Researcher: The target is an ArsR family transcriptional regulator from cyanobacteria, and the binder is an antibody Fv.

The target sequence: MAIANSVPPEVLEQVAEYFNILSNPMRLQILNLLGEGEKCVQELVEITQTSQANVSKHLKIMLQGGIINRRPEGTSAYYYIEDSLIFDLSHLVCNHLAEKMEKQALKFRNITLAQQKNK

The starting design: VH: QVQLVQSGAEVKKPGASVKVSCKASGYDFRNYAIHWVRQAPGQGLEWMGRIKVGWNEAKYAPRLQDRVTMTRDTSTSTVYMELSSLRSEDTAVYYCARDGRAPERALGYWGQGTTVTVSS VL: DVVMTQSPLSLPVTLGQPASISCKSSQSLLDPFGRNLLNWFQQRPGQSPRRLIYEASNRVSGVPDRFSGSGSGTDFTLKISRVEAEDVGVYYCMQHYEDAYTFGQGTRLEIK

How does the antibody sit on the target?

Modeller: All structures and binding effects here are predicted by computation, not measured at the bench. Numbering runs sequentially along each chain. Antibody residues are marked VH or VL, and unmarked ones belong to the target.

The site is largely acidic. CDR-H1 and CDR-H2 lie along Gly35 to Gly37, with VH Trp55 against Ile86, Phe87 and Ser90. CDR-H3 reaches Arg71 and Tyr78, while CDR-L1 covers the helix bearing Gln42, Glu43 and Glu46.

Researcher: What does VL Pro32 to Lys do, in CDR-L1?

Modeller: Predicted affinity increases, and this variant becomes the working design. The proline rests against Glu46. The lysine keeps that contact, reaches Val45 and hydrogen bonds to Glu46 through its backbone. Unlike proline, it has a backbone NH to donate, which may help, as may a positive charge beside this acidic helix.

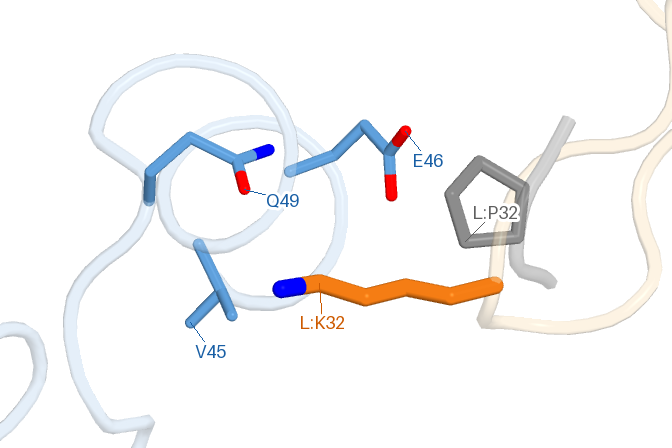
VL Pro32 to Lys near target Val45 and Glu46, with the old side chain gray, the new one orange and target residues blue. Throughout, dashed lines are the polar contacts of just the one model drawn; the text counts only contacts that most of the models share.

Researcher: And next door, VL Phe33 to Lys?

Modeller: It is strongly disfavored by the calculation. The ring lies against Gln42 and Val45, whereas lysine keeps only Gln42, and VH backbone hydrogen bonds to Glu36 and Glu38 disappear. Another positive charge may sit poorly between VL Lys32 and VL Arg35.

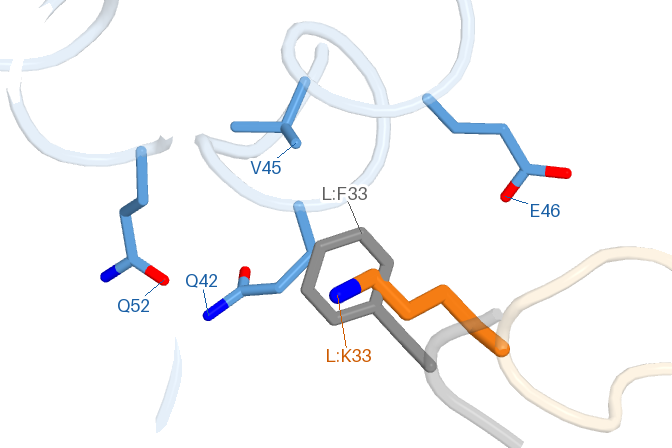
VL Phe33 to Lys, with target Gln42, Val45 and Glu46.

Researcher: What about VH Tyr32 to Phe, in CDR-H1?

Modeller: The mutation is predicted to be neutral and is not kept. Tyrosine touches Gly37, while phenylalanine has no lasting target contact. Nearby backbone hydrogen bonds to Glu36 and Gly37 go too, but gains elsewhere, including a salt bridge from VL Lys32 to Glu46, may compensate.

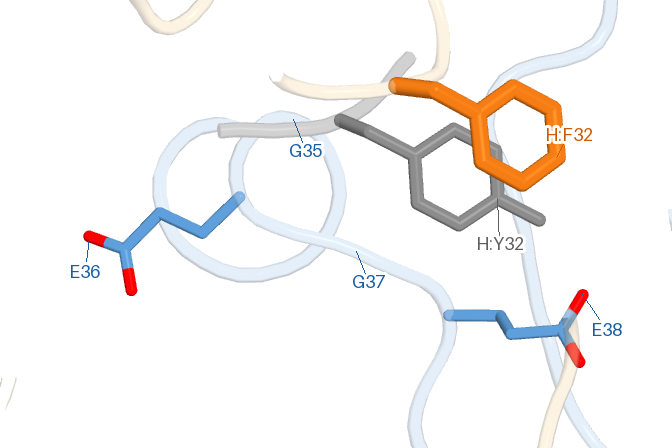
VH Tyr32 to Phe beside target Gly35 through Glu38.

Researcher: And VH Tyr32 to Arg?

Modeller: Predicted affinity decreases, so tyrosine stays. Arginine trades the Gly37 contact for a salt bridge with Glu38, but VH Asn31 loses its backbone bond to Gly37, and VH Lys52 stops hydrogen bonding to Asn32. The new charge pair apparently does not repay the disturbance around it.

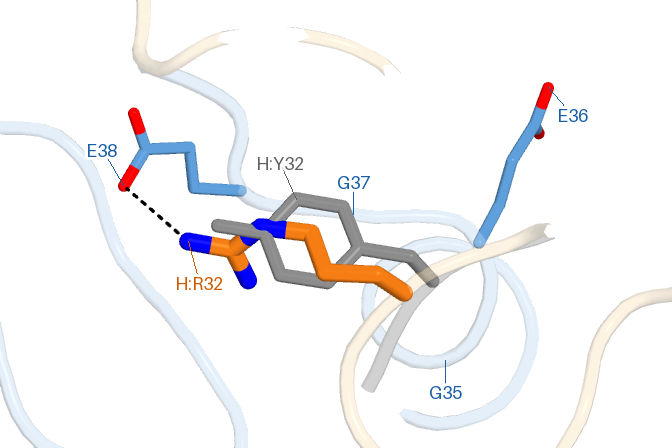
VH Tyr32 to Arg, with target Gly37 and Glu38.

Researcher: In CDR-H3, how does VH Arg101 to Trp fare?

Modeller: The predicted effect is negative. The arginine presses against Arg71 despite their like charges. Tryptophan lies on Glu38 instead, and VH Pro103 loses touch with Tyr78. The original packing may be worth more than relief from the repulsion.

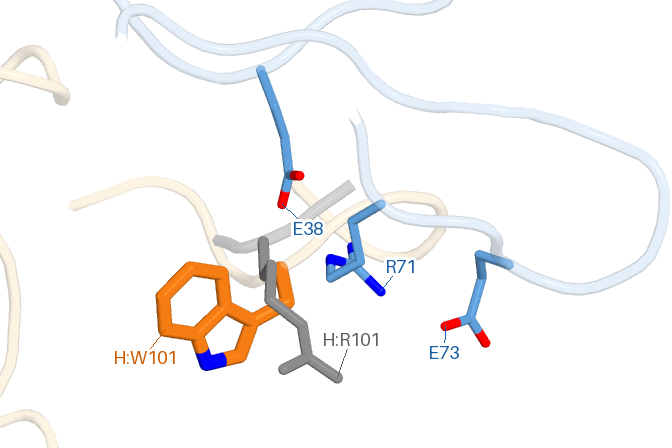
VH Arg101 to Trp among target Glu38, Arg71 and Glu73.

Researcher: What happens with VH Arg30 to Thr, in CDR-H1?

Modeller: Predicted affinity is about the same, and arginine is retained. It hydrogen bonds to Ser84, pairs with Asp88 and touches Phe87. Threonine keeps only the Phe87 contact, which suggests that those polar interactions add little overall, perhaps because water competes for them.

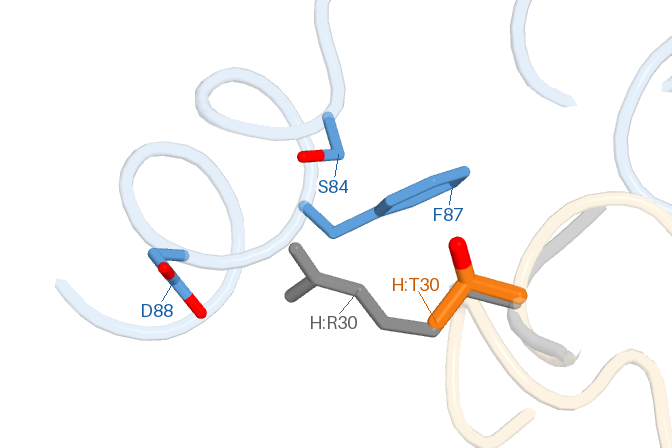
VH Arg30 to Thr, with target Ser84, Phe87 and Asp88.

Researcher: And VH Ala102 to Leu, in CDR-H3?

Modeller: This step is predicted to be neutral, so the working design is unchanged. Both residues touch Tyr78 and bond to Arg71 through the backbone. The larger leucine adds packing against Glu38 and Lys39, but the backbone bond to Glu38 goes, as does the salt bridge from VL Arg35 to Glu43. Gains and losses seem to cancel.

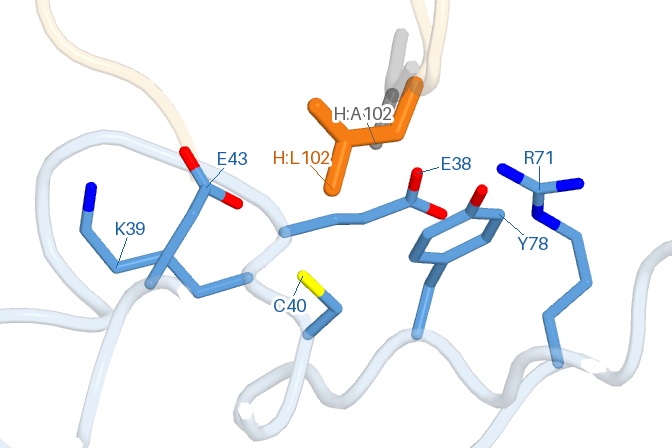
VH Ala102 to Leu near target Glu38, Lys39, Arg71 and Tyr78.

Researcher: Further along that loop, what about VH Arg105 to Phe?

Modeller: It is predicted to destabilize the complex greatly. Arginine forms a salt bridge with Glu43 and a hydrogen bond to the Glu38 backbone. The ring can make neither and only grazes Glu38 and Tyr78. CDR-H1 also loses contacts with Glu36 and Gly37.

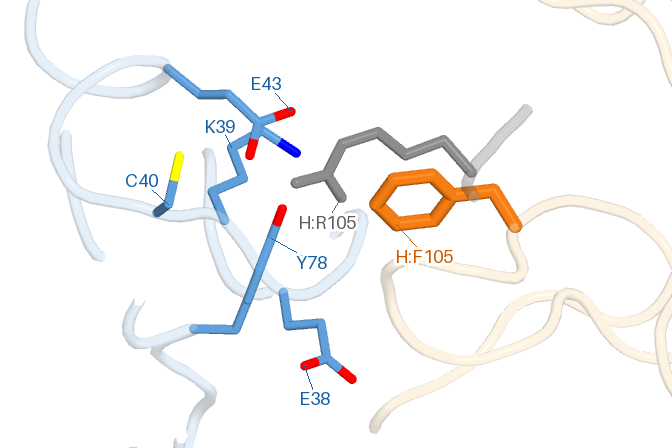
VH Arg105 to Phe, with target Glu38, Glu43 and Tyr78.

Researcher: And VH Arg105 to Leu?

Modeller: The calculation strongly disfavors it. No reliable binding arrangement emerges, so there are no new contacts to interpret, though a nonpolar side chain cannot reproduce arginine's bonds to Glu38 and Glu43.

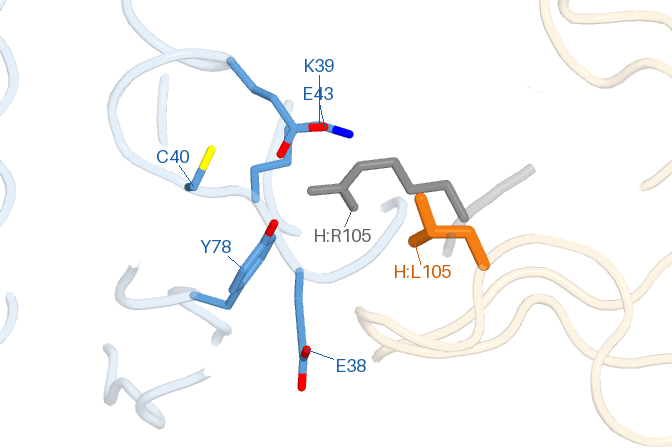
VH Arg105 to Leu, with target Glu38, Lys39 and Glu43.

Researcher: What about VH Arg105 to Met?

Modeller: Predicted affinity decreases sharply, and arginine stays. Methionine is long and flexible, yet finds no stable contact in place of those with Glu38 and Glu43. Taken together, these replacements suggest that the site needs arginine's charge and hydrogen bonding, for which hydrophobic bulk is no substitute.

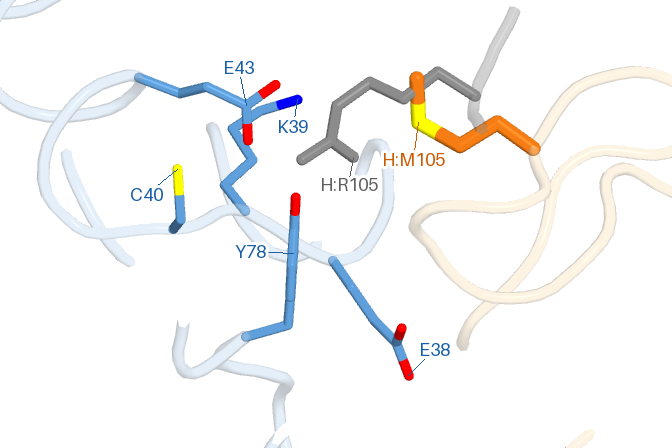
VH Arg105 to Met, with target Glu38, Cys40 and Glu43.

Researcher: Back in CDR-L1, what does VL Phe33 to Gln do?

Modeller: The predicted effect is neutral, and the mutation is not carried forward. Glutamine keeps the Gln42 contact and gives up Val45, just as lysine did. Neither the ring nor its Val45 contact seems essential, which points to charge as lysine's problem.

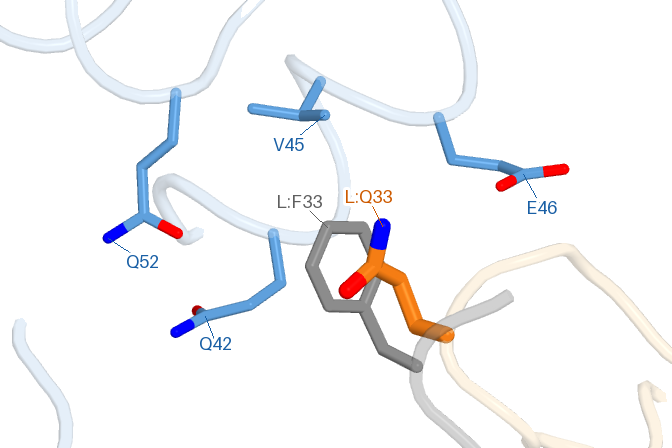
VL Phe33 to Gln beside target Gln42 and Val45.

Researcher: In CDR-H2, how does VH Gly54 to His fare?

Modeller: It is predicted to be highly deleterious. Glycine only brushes Phe87, while histidine lies against Gly35, Glu36 and Phe87 and hydrogen bonds to the Gly35 backbone. However, CDR-H1 loses contacts with Gly37 and a hydrogen bond to Ser84. Making room for the ring may displace the neighboring loop.

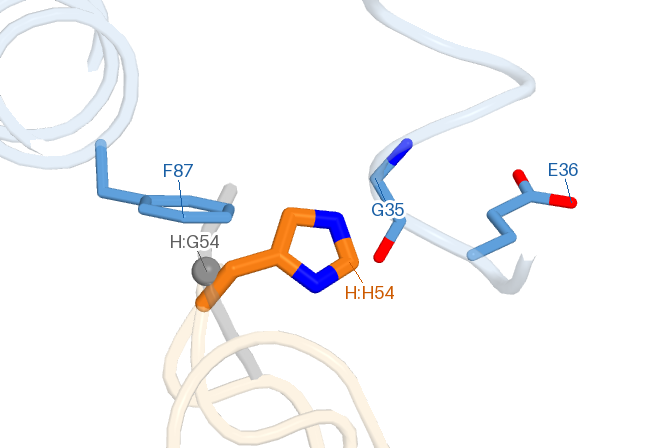
VH Gly54 to His, with target Gly35, Glu36 and Phe87.

Researcher: And VH Gly54 to Trp?

Modeller: The predicted effect is strongly negative. Tryptophan reaches well beyond glycine, covering Ile86, Phe87 and Ser90, but VH Lys52 loses its hydrogen bonds to Asn32, and VH Ala33 its backbone bond to Glu36. Even against a hydrophobic patch, a side chain here seems hard to accommodate.

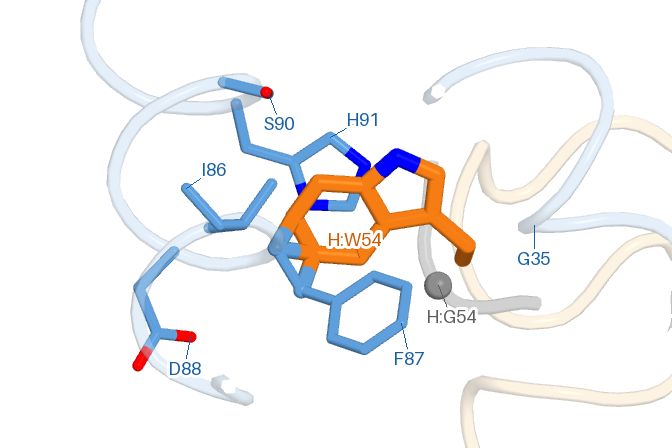
VH Gly54 to Trp near target Ile86, Phe87 and Ser90.

Researcher: What does VH Lys52 to Phe do, in the same loop?

Modeller: It is predicted to stabilize the complex and joins VL Lys32 in the working design. The lysine hydrogen bonds to Asn32, touches Gly35 and Glu36, and forms a salt bridge with Glu36. Phenylalanine simply rests on Glu36. Meanwhile VH Trp55 gains contact with Gly35 and VL Lys32 pairs with Glu46, while CDR-H1 loses contacts with Glu36 and Gly37. Similar shifts occur in variants that fare no better, so the contacts do not explain the gain. A ring may cost less to bury than a charged amine.

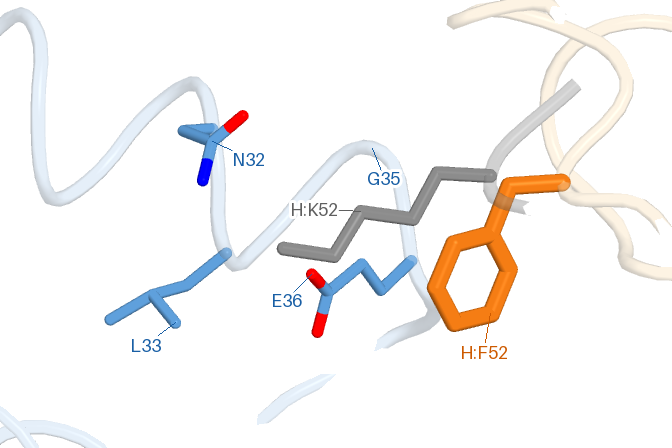
VH Lys52 to Phe, with target Asn32, Gly35 and Glu36.

Researcher: On that background, what about VH Gly54 to Asp?

Modeller: Predicted affinity decreases steeply. In the working design, the glycine backbone hydrogen bonds to His91, but with aspartate the antibody cannot be placed with confidence. A negative charge may be unwelcome at this acidic site. Since histidine and tryptophan also fare badly, the likelier common cause is a need for glycine's small size or backbone freedom.

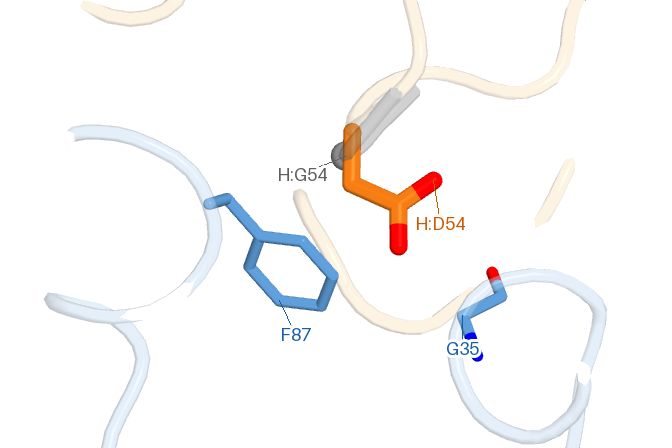
VH Gly54 to Asp, with target Gly35 and Phe87.

Researcher: How does VL Phe33 to Leu fare?

Modeller: It is favored by the calculation and enters the working design. The ring at this stage touches Gln42, Glu43 and Glu46. Leucine keeps Gln42 and Glu43, and VH Pro103 gains contact with Tyr78. A smaller, uncharged side chain may let the neighboring loops settle better.

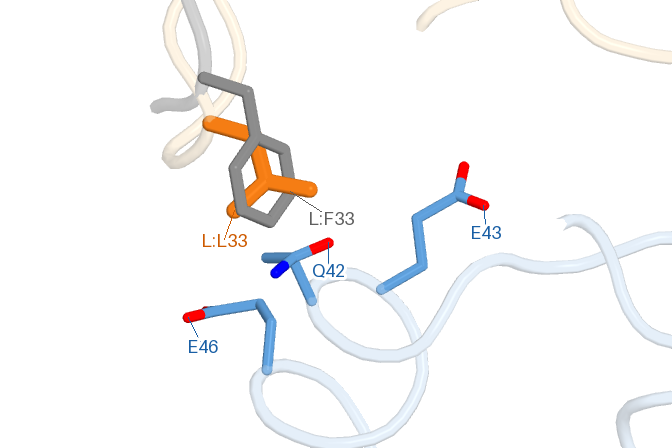
VL Phe33 to Leu beside target Gln42, Glu43 and Glu46.

Researcher: And VL Leu33 to Arg?

Modeller: That step is predicted to be deleterious, so leucine stays. Arginine touches Gln42 and Glu43 as leucine does and adds a salt bridge to Glu43, but VL Arg35 loses its packing against that glutamate. As with lysine, extra positive charge may crowd an already basic loop.

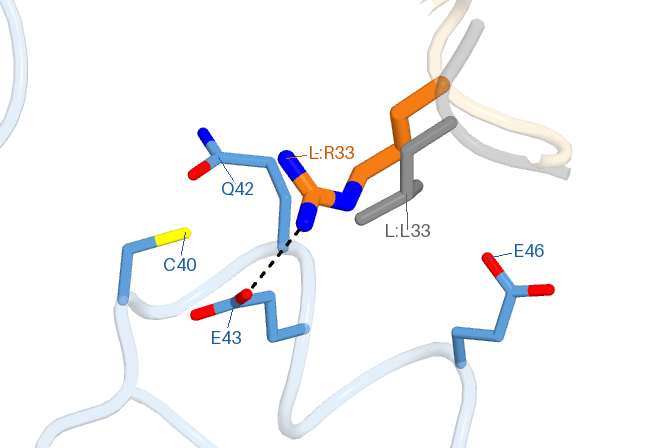
VL Leu33 to Arg, with target Gln42, Glu43 and Glu46.

Researcher: Which variant ranks highest overall?

Modeller: The one combining VL Pro32 to Lys, VH Lys52 to Phe and VL Phe33 to Leu. The calculation strongly favors it over the start, and its interface is predicted with confidence.

Its sequence: VH: QVQLVQSGAEVKKPGASVKVSCKASGYDFRNYAIHWVRQAPGQGLEWMGRIFVGWNEAKYAPRLQDRVTMTRDTSTSTVYMELSSLRSEDTAVYYCARDGRAPERALGYWGQGTTVTVSS VL: DVVMTQSPLSLPVTLGQPASISCKSSQSLLDKLGRNLLNWFQQRPGQSPRRLIYEASNRVSGVPDRFSGSGSGTDFTLKISRVEAEDVGVYYCMQHYEDAYTFGQGTRLEIK

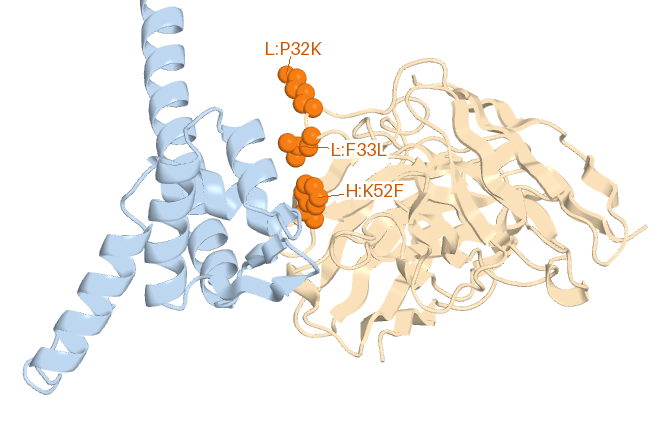
The whole final complex, with the target pale blue, the binder pale orange and the side chains that differ from the start as orange spheres.

Researcher: So what does this target want from a binder?

Modeller: The predictions favor positive charge at particular places: VH Arg105 and VL Arg35 against Glu43, and VL Lys32 against Glu46. They favor uncharged packing from leucine at VL 33, beside Gln42 and Glu43, and from phenylalanine at VH 52, over Glu36. They also prefer glycine at VH 54, and arginine over tryptophan at VH 101. VH Trp55 packs broadly around Phe87 in the modelled interface, though no variant tests it. VH 30 tolerates threonine, VH 32 phenylalanine and VH 102 leucine, without predicted gain.

The predictions argue against hydrophobic replacements for VH Arg105, bulky or acidic side chains at VH 54, and positive charge at VL 33 or VH 32. Even on this acidic surface, a new salt bridge can come with lower predicted affinity, so each mutation is best judged along with its effect on the neighboring contacts.